A lone tryptophan, flanked by a valine on one side and a glutamine and a phenylalanine on the other, gives this site its character: a greasy, aromatic patch on a helix that also carries several glutamates. The target is the bacterial hydrogenase assembly protein HypC, a small chaperone that helps hydrogenase enzymes mature. Its sequence may be one domain of the protein.

Target sequence: MCLAVPMTITNIEGRRAVAEARGVVTSVDISLMPDVKKGDRVIVHAGFIIEKLDEEAAREIDKVWDQFLEQLEKEESV

The binder is a minibinder of three helices, and this is where it begins.

Starting design: SRESVIRAIKYQFPALGRYLKRLSEEAYERFKAEYEETIKALKNLESDDKRIFGKYFMEFNMAFEKIAAEAEAAQ

Structure prediction before any mutation:
Amino acid sequence: MCLAVPMTITNIEGRRAVAEARGVVTSVDISLMPDVKKGDRVIVHAGFIIEKLDEEAAREIDKVWDQFLEQLEKEESV
Amino acid sequence: SRESVIRAIKYQFPALGRYLKRLSEEAYERFKAEYEETIKALKNLESDDKRIFGKYFMEFNMAFEKIAAEAEAAQ
Repeated sequence: MCLAVPMTITNIEGRRAVAEARGVVTSVDISLMPDVKKGDRVIVHAGFIIEKLDEEAAREIDKVWDQFLEQLEKEESV
Repeated sequence: SRESVIRAIKYQFPALGRYLKRLSEEAYERFKAEYEETIKALKNLESDDKRIFGKYFMEFNMAFEKIAAEAEAAQ
């Protein structure tokens, strides 16, 4: 599973945050990026926030993921 | 589009690369080589078939996962 999908921070509780993307909600460790805030766009890998993204970067990455996922759905339909 | 995939990869690389460098300089250099080759390949493609662009995008992301897993296992 590729973990470079941009996620959005919806809550921060201590050393952990809640990140959401595409209907998936997950809890992540913020220790690599302790200055994250609610609303930040981030990349998550191995249960950690590994980087913050500005909104333009996150949207551009999302567009490509959307196109790729749409293409996969067409190829898997029978 | 080709340009959208190139931009997405260019946005991903600094973040993914920084993470790998924390694990291993070798992992970073291997991933940087993948990044450079992928960008070069996308720029040199004569086809506008978005399936091909998506293939390069996914393979770049899968290369990160593979390199990261190997470096993490070595920790």

The tryptophan is the target's Trp65. In the starting model, the binder's Phe57 and Met58, on its third helix, lie against it. The first helix runs along target residues such as Glu60, Ile61 and Val64, and reaches the strand residues His45, Ile50 and Glu51. Every structure and every effect on binding described here comes from a prediction model, not from a laboratory test. Each variant is compared with the incumbent, the best design so far.

On the binder's first helix, Arg7 forms a salt bridge with the target's Glu60, and Ala8 packs against Ile61 and Val64. On the third, Arg51 lies on Gln71 and pairs with Glu75. What would you expect lysine in place of Arg7, arginine in place of Ala8 and methionine in place of Arg51 to do to the predicted strength of binding, if anything?

Probably weaken it, and by a large margin; the starting design remains the incumbent. The model finds no binding pose it trusts, so there are no new contacts to read. One likely factor is the bulky, charged arginine replacing a small alanine beside nonpolar target residues.

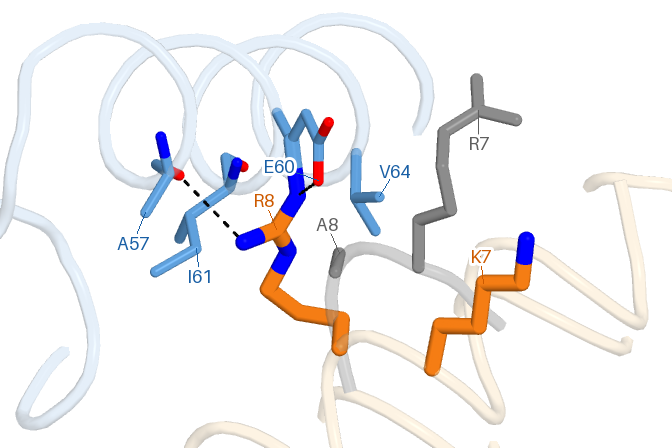
Close-up of arginine in place of Ala8 and lysine in place of Arg7, with the old side chains gray, the new ones orange and the target's Ala57, Glu60, Ile61 and Val64 blue. Dashes in these pictures mark polar contacts in a single prediction; the description keeps to bonds found in a majority of the models.

The binder's Gln12 packs on the target's Ile61, Tyr19 lies against His45 and Ile50, and Ala68, on the third helix, only just reaches His45. Would phenylalanine in place of Gln12, valine in place of Tyr19 and serine in place of Ala68 likely compromise the hold of the binder on the target?

Yes, the predicted hold is severely compromised, and the incumbent stands. Again the modelled complex has no reliable pose. Valine offers less surface than tyrosine, which may matter at position 19, but the three mutations cannot be separated.

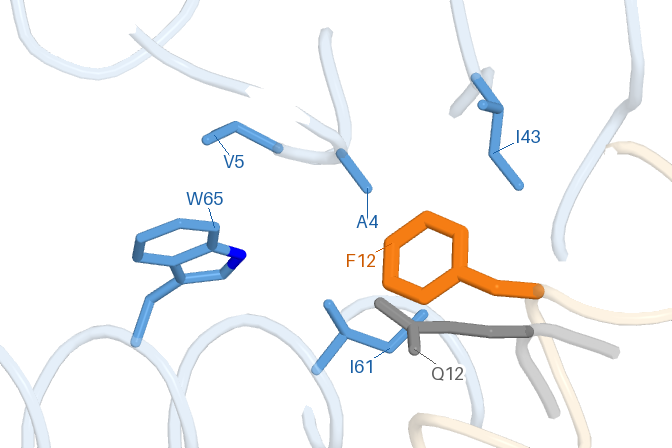
Close-up of phenylalanine in place of Gln12, with the target's Ala4, Val5, Ile43, Ile61 and Trp65.

Tyr11 of the binder hydrogen-bonds to the target's Glu56 and packs on Ala57, Glu60 and Ile61. Ala15 touches Glu51, while Arg30, on the second helix, has no steady contact with the target. Compare the incumbent with a variant carrying glutamate in place of Tyr11, proline in place of Ala15 and lysine in place of Arg30: which is predicted to bind more tightly?

The variant, plainly, and it becomes the incumbent. Glu11 keeps only Ala57 and Ile61, but Pro15 now packs on Ile43 and Leu53 as well as Glu51, and Arg22 gains a salt bridge with Glu51. The added nonpolar contact at position 15 may help; why glutamate should suit position 11 is not evident from its contacts.

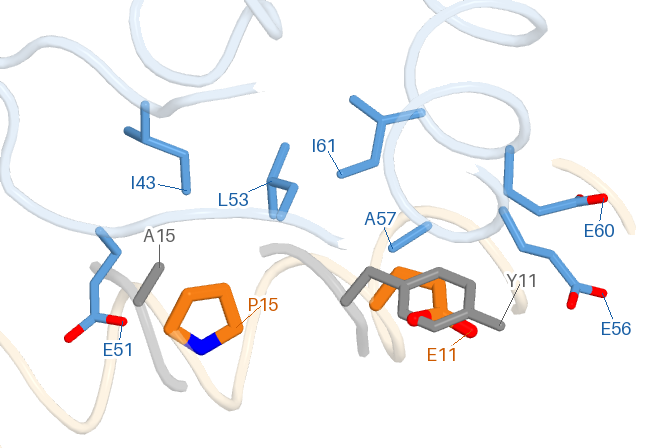
Close-up of glutamate in place of Tyr11 and proline in place of Ala15, with the target's Ile43, Glu51, Leu53, Glu56, Ala57, Glu60 and Ile61.

Now take two of those mutations back: tyrosine in place of Glu11 and alanine in place of Pro15, joined by glutamate in place of Lys50, a third-helix residue that only grazes the target's Gln71. Would this be a step backward for the binder?

Yes, predicted binding worsens, and the incumbent is kept. Tyr11 recovers its hydrogen bond to Glu56 and its wider packing, and Arg51 regains a salt bridge with Glu75. Against that, residue 15 loses Ile43 and Leu53, and Arg22 loses its hydrogen bond to the backbone of Ile50. More contact at position 11 evidently does not guarantee a better prediction.

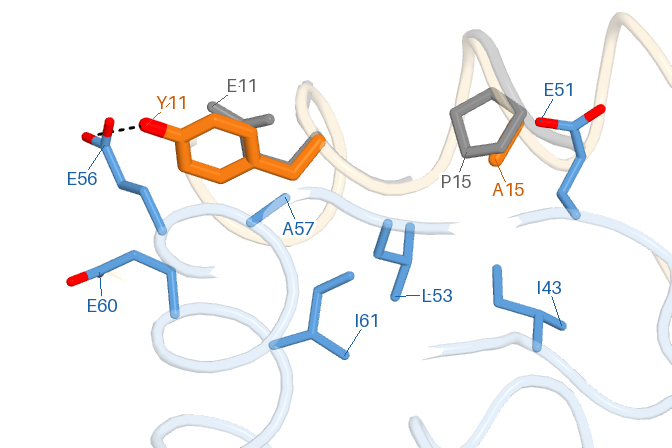
Close-up of tyrosine in place of Glu11 and alanine in place of Pro15, with the target's Ile43, Glu51, Leu53, Glu56, Ala57, Glu60 and Ile61.

Ser4 of the binder sits at the fringe of the target's Val64 and Gln67, Leu16 packs on Ile43, and Glu65, on the third helix, rests on Leu3. What would phenylalanine in place of all three, Ser4, Leu16 and Glu65, be expected to do to the strength of binding?

Probably weaken it greatly; the incumbent does not change. No trustworthy arrangement emerges from the model. Three large aromatic rings may simply need more room than the interface has, though which one matters most is unknown.

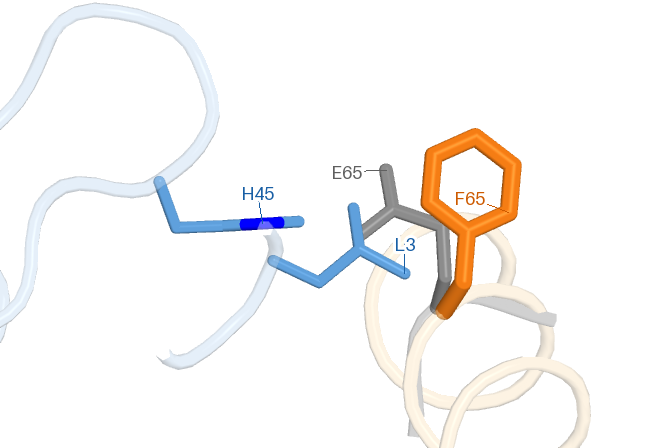
Close-up of phenylalanine in place of Glu65, laid onto the earlier design's pose, with the target's Leu3 and His45.

Glu11 of the binder touches the target's Ala57 and Ile61, Met58 packs on Trp65 and Phe68, and Phe64 lies on His45. Would tryptophan in place of Glu11, lysine in place of Met58 and asparagine in place of Phe64 likely loosen the predicted hold?

Yes, very much so, and the variant is dropped. The model cannot place it with confidence. Lysine brings charge to a spot facing two aromatic residues, and asparagine is polar where phenylalanine was not; either could contribute.

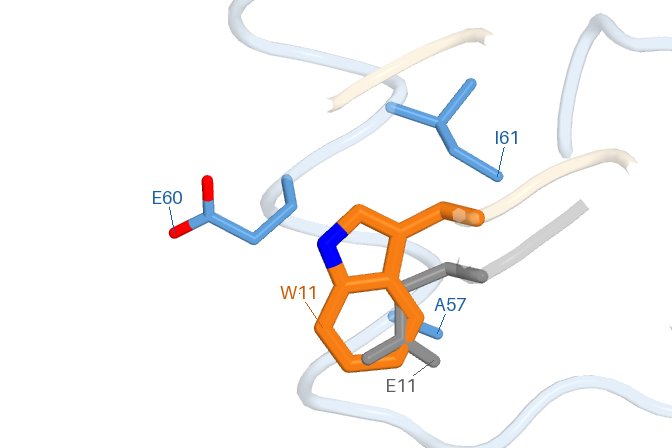
Close-up of tryptophan in place of Glu11, with the target's Ala57, Glu60 and Ile61.

In the incumbent, Arg7 pairs with the target's Glu60, Phe57 packs on Val64 and Trp65, and Glu72, on the third helix, hydrogen-bonds to His45. Set against it a variant with glutamate in place of Arg7, lysine in place of Phe57 and aspartate in place of Glu72. Which is predicted to bind more tightly?

The incumbent, by a wide margin. The variant has no dependable modelled pose. Glutamate at position 7 would put a negative charge where the partner is also negative, a probable cost, while lysine gives up an aromatic ring near Trp65.

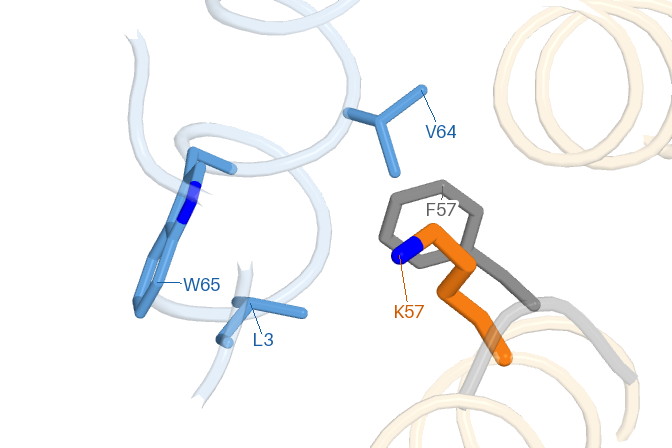
Close-up of lysine in place of Phe57, with the target's Leu3, Val64 and Trp65.

Consider the same Arg7 and Phe57 with different replacements, plus Ala8, which packs on the target's Ile61 and Val64. Would tyrosine in place of Arg7, arginine in place of Ala8 and leucine in place of Phe57 be a step backward?

Yes, a large one by prediction, so the incumbent holds its place. No confident complex forms in the model. The loss of positive charge opposite Glu60 is a plausible contributor, alongside the bulk at position 8.

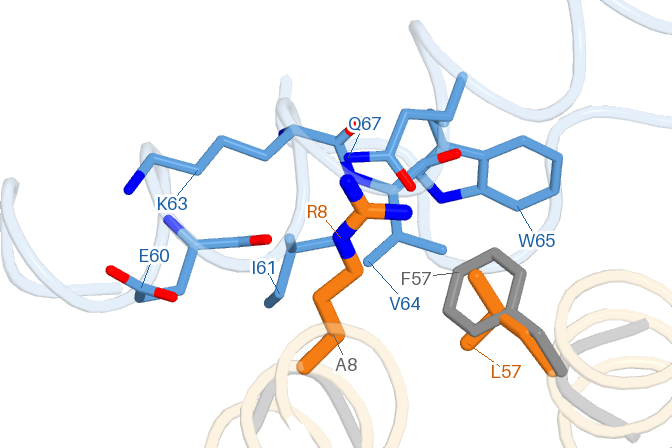
Close-up of arginine in place of Ala8 and leucine in place of Phe57, laid onto the earlier design's pose, with the target's Glu60, Ile61, Lys63, Val64, Trp65 and Gln67.

Arg7 still bridges to the target's Glu60, Gln12 packs on Ile61, and Tyr19 lies on His45 and Ile50. What would valine in place of Arg7, tryptophan in place of Gln12 and leucine in place of Tyr19 be expected to do to binding, if anything?

Probably weaken it, and badly; nothing is carried forward. The model again offers no pose to rely on. Valine cannot form the salt bridge to Glu60, which may be part of the trouble.

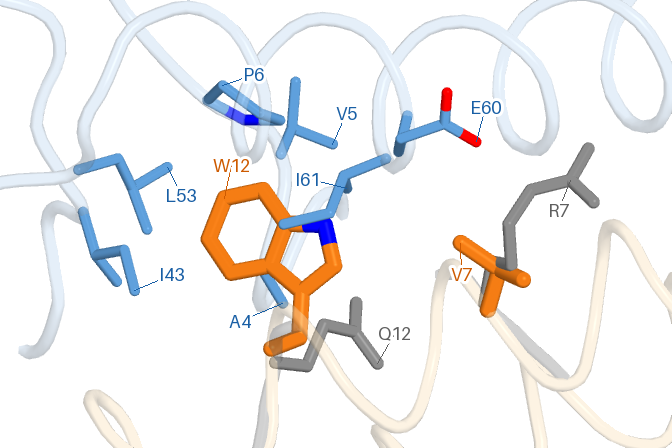
Close-up of tryptophan in place of Gln12 and valine in place of Arg7, laid onto the earlier design's pose, with the target's Ala4, Val5, Pro6, Ile43, Leu53, Glu60 and Ile61.

Glu46 of the binder, in a loop, has no steady contact with the target. On the third helix, Lys50 grazes Gln71 and Gly54 comes only marginally near Phe68. Would aspartate in place of Glu46, valine in place of Lys50 and phenylalanine in place of Gly54 likely compromise the hold?

Unlikely; the predicted hold plainly tightens, and this variant is the new incumbent. Phe54 packs on the target's Val64, Trp65 and Phe68, Val50 packs on Gln71, and Ser4 gains a hydrogen bond to Gln67. Some contacts of Ala8, Glu11 and Pro15 are lost, and Glu11 now lies near the like-charged Asp54. An aromatic side chain joining an aromatic patch is the likeliest benefit, though the three mutations came together.

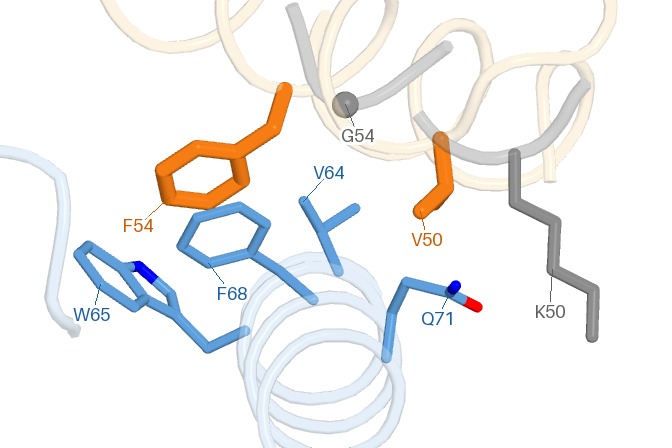
Close-up of phenylalanine in place of Gly54 and valine in place of Lys50, with the target's Val64, Trp65, Phe68 and Gln71.

Arg7 now packs on the target's Glu60 as well as bridging to it. Tyr19 rests on His45 and Ile50, and Arg22 hydrogen-bonds to the backbone of Ile50 and pairs with Glu51. Compare the incumbent with a variant bearing histidine in place of Arg7, phenylalanine in place of Tyr19 and isoleucine in place of Arg22: which should bind more tightly?

The incumbent, by a large predicted margin. Phe19 keeps the contacts of Tyr19, but His7 hardly meets Glu60 and Ile22 has no steady partner. Losing charge pairing with the target's glutamates is the probable reason.

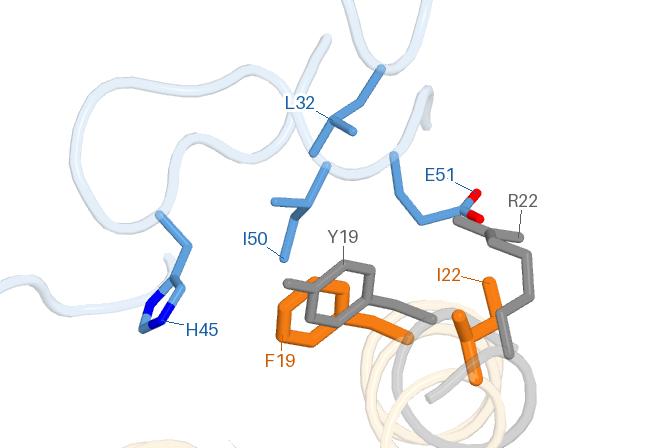
Close-up of phenylalanine in place of Tyr19 and isoleucine in place of Arg22, with the target's Leu32, His45, Ile50 and Glu51.

Ala8 now packs on the target's Ile61 alone; Arg7 and Tyr19 touch what they did before. Would valine in place of Arg7, tyrosine in place of Ala8 and serine in place of Tyr19 be a step backward for this binder?

Yes, predicted binding worsens greatly, and the incumbent is retained. The model reaches no credible pose. Swapping an aromatic ring for a small serine at position 19 may remove useful packing, while tyrosine at position 8 adds bulk.

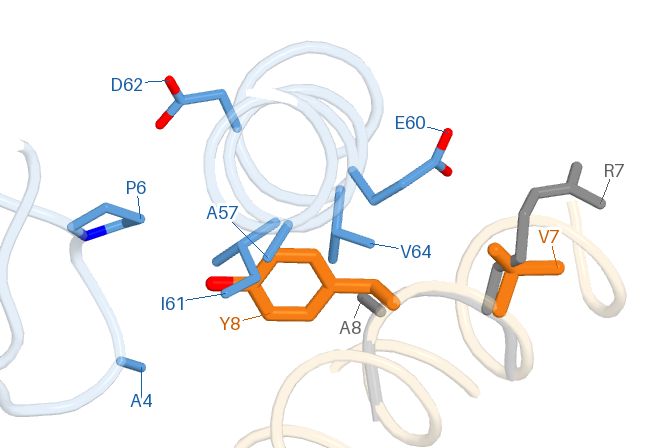
Close-up of tyrosine in place of Ala8 and valine in place of Arg7, laid onto the earlier design's pose, with the target's Ala4, Pro6, Ala57, Glu60, Ile61, Asp62 and Val64.

Glu11 packs on the target's Ala57 and Glu60 with acidic Asp54 and Glu56 nearby, Pro15 packs on Ile43 and Glu51, and Asn61, on the third helix, packs on Leu3 and Ala4. What might tyrosine in place of Glu11, alanine in place of Pro15 and glutamine in place of Asn61 do to the strength of binding?

Probably weaken it, by a large margin, leaving the incumbent in place. Tyr11 does gain a hydrogen bond to Glu56, but Ala15 loses Ile43, Gln61 loses Leu3, and Arg22 loses both its salt bridge with Glu51 and its bond to the backbone of Ile50. Those lost polar links may outweigh the one gained.

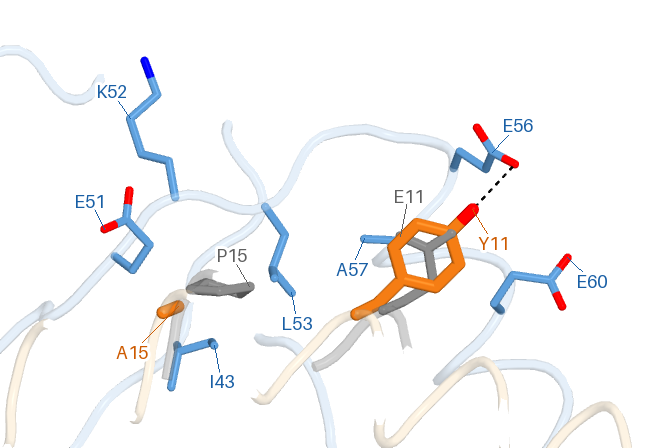
Close-up of tyrosine in place of Glu11 and alanine in place of Pro15, with the target's Ile43, Glu51, Lys52, Leu53, Glu56, Ala57 and Glu60.

Phe54 packs on the target's Val64, Trp65 and Phe68, Asn61 on Leu3 and Ala4, and Ala68 just brushes His45. Would isoleucine in place of Phe54, isoleucine in place of Asn61 and asparagine in place of Ala68 likely compromise the hold?

Yes, a severe loss is predicted, and the incumbent survives. There is no settled pose to examine. Isoleucine is nonpolar like phenylalanine but lacks the ring, which may count beside Trp65 and Phe68.

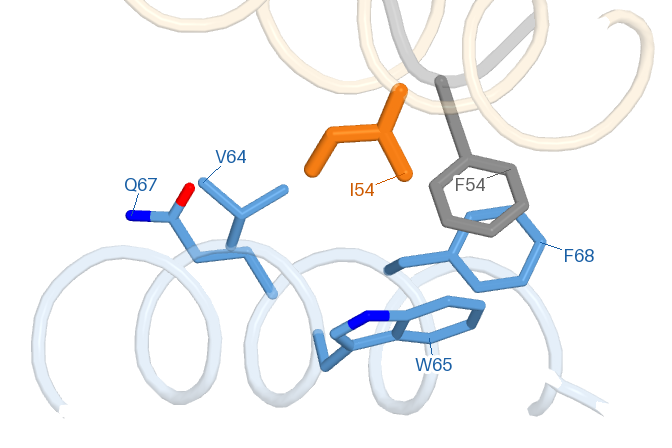
Close-up of isoleucine in place of Phe54, with the target's Val64, Trp65, Gln67 and Phe68.

Glu65 packs on the target's Leu3 and hydrogen-bonds to His45, as Glu72 also does; Glu11 keeps its place by Ala57 and Glu60. Of the incumbent and a variant with proline in place of Glu11, arginine in place of Glu65 and arginine in place of Glu72, which is predicted to bind more tightly?

The incumbent, by far. The variant yields no convincing complex. Reversing two charges that face His45 is one possible cause.

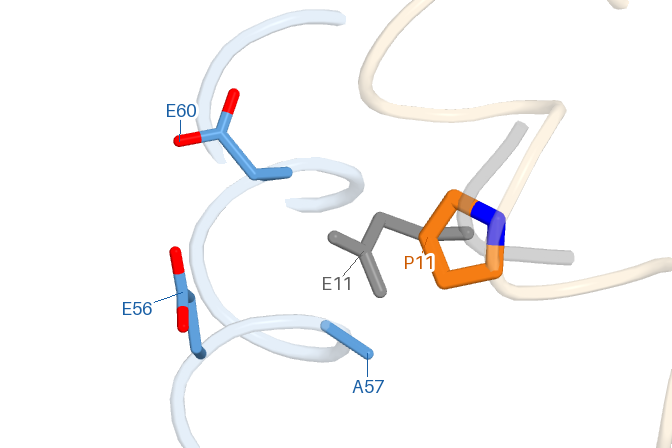
Close-up of proline in place of Glu11, with the target's Glu56, Ala57 and Glu60.

Phe54 sits as before, Phe57 packs on the target's Ala4, Val64 and Trp65, and Ala68 lies at the margin of His45. Would tyrosine in place of Phe54, methionine in place of Phe57 and valine in place of Ala68 be a step backward?

Yes, a large one in the predictions, so the incumbent carries on. Tyr54 keeps Val64 and Phe68 but trades Trp65 for Gln67 and Gln71, and Met57 loses Ala4. Val68 gains His45, yet Ser1 and Ser4 lose their hydrogen bonds to Gln67. Reduced contact with Trp65 is a plausible reason.

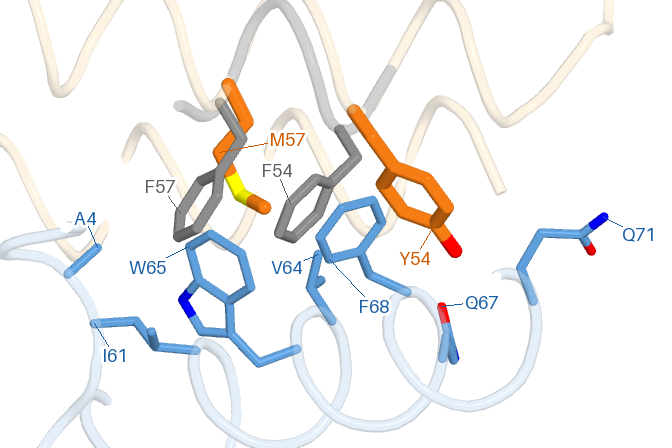
Close-up of tyrosine in place of Phe54 and methionine in place of Phe57, with the target's Ala4, Ile61, Val64, Trp65, Gln67, Phe68 and Gln71.

Ser1, in the loop before the first helix, hydrogen-bonds through its backbone to the target's Gln67. Glu11 packs on Ala57 and Glu60, and Tyr19 on His45 and Ile50. What would alanine in place of Ser1, proline in place of Glu11 and lysine in place of Tyr19 be expected to do to binding?

Probably weaken it greatly; the incumbent is unchanged. The model commits to no pose. Alanine still has a backbone to offer Gln67, so suspicion falls more naturally on the other two mutations, perhaps on the lost ring at position 19.

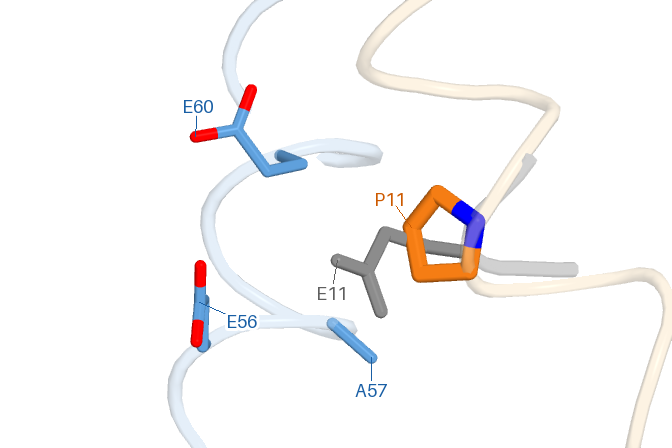
Close-up of proline in place of Glu11, laid onto the earlier design's pose, with the target's Glu56, Ala57 and Glu60.

Arg18 packs on the target's Glu51 and forms a salt bridge with it; Glu11 and Phe54 keep the contacts already described. Would tyrosine in place of Glu11, asparagine in place of Arg18 and leucine in place of Phe54 likely compromise the hold?

Yes, the predicted hold is plainly weaker, and the incumbent stays. Tyr11 again bonds to Glu56 and packs widely, but Asn18 scarcely meets Glu51, and Leu54 touches Gln67, Phe68 and Gln71 instead of Val64 and Trp65. Lost charge pairing and lost aromatic packing both fit the result.

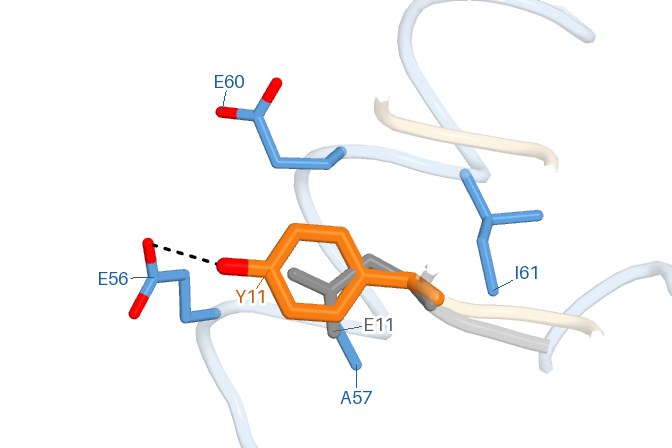
Close-up of tyrosine in place of Glu11, with the target's Glu56, Ala57, Glu60 and Ile61.

Arg7 and Arg18 pair with the target's Glu60 and Glu51, and Glu72 hydrogen-bonds to His45. Compare the incumbent with a variant carrying asparagine in place of Arg7, leucine in place of Arg18 and glutamine in place of Glu72: which is predicted to bind more tightly?

The incumbent, by a large margin. No reliable pose is modelled for the variant. All three mutations remove a charge, two of them from salt bridges with glutamates, which is the likeliest explanation.

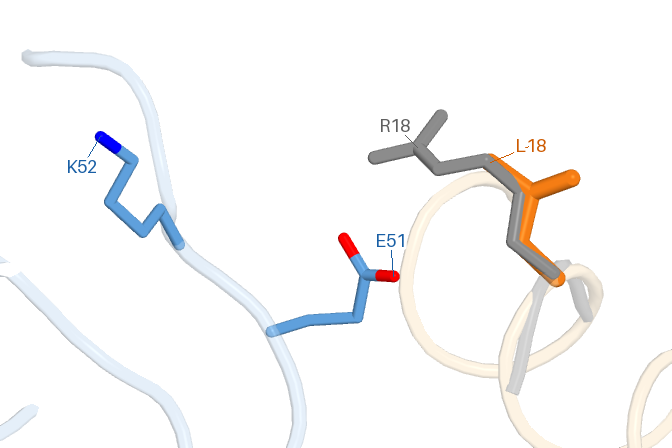
Close-up of leucine in place of Arg18, laid onto the earlier design's pose, with the target's Glu51 and Lys52.

The incumbent at this point is the overall best: the starting design with Glu11, Pro15, Lys30, Asp46, Val50 and Phe54. It is predicted to bind far better than the start, with a confident modelled interface.

Final design: SRESVIRAIKEQFPPLGRYLKRLSEEAYEKFKAEYEETIKALKNLDSDDVRIFFKYFMEFNMAFEKIAAEAEAAQ

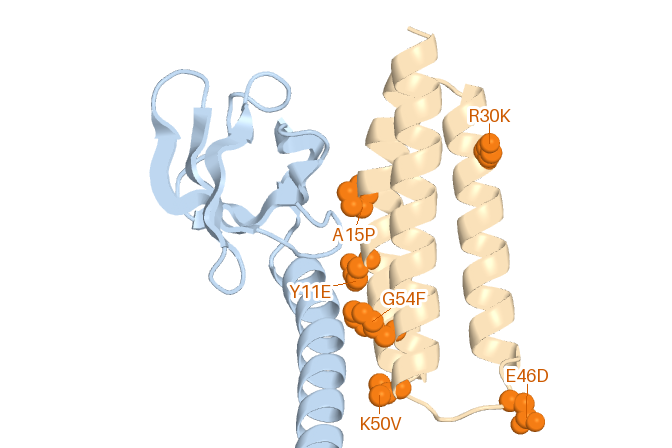
The whole final complex, with the target pale blue, the binder pale orange and the side chains that differ from the start shown as orange spheres.

What, then, does this target want from a binder? Around its Trp65, Val64 and Phe68, the predictions favor aromatic side chains at positions 54 and 57 and a nonpolar one at 58. At 54, isoleucine, leucine and tyrosine all appeared in losing variants. Opposite the target's glutamates, they favor arginine at 7, 18 and 22. Even lysine at 7 came with a loss, though alongside other mutations.

Near the target's His45 and Ile50, an aromatic residue at 19 looks useful: every variant that replaced the tyrosine lost, but phenylalanine kept its contacts. Phe64 lies on the same two residues, and acids at 65 and 72 suit His45. Position 8 appears to want something small, since arginine and tyrosine there both came with heavy losses. Proline at 15 and glutamate at 11 were gained together, and tyrosine at 11 lost each time it returned, once with proline still at 15. The contacts do not explain that preference, so hold it loosely.

What should be avoided? The predictions speak against charge beside Trp65, a negative side chain facing Glu60, and extra bulk at 8, 12 or 16. Because mutations always came in threes, these are leanings about positions, not proof about any single change.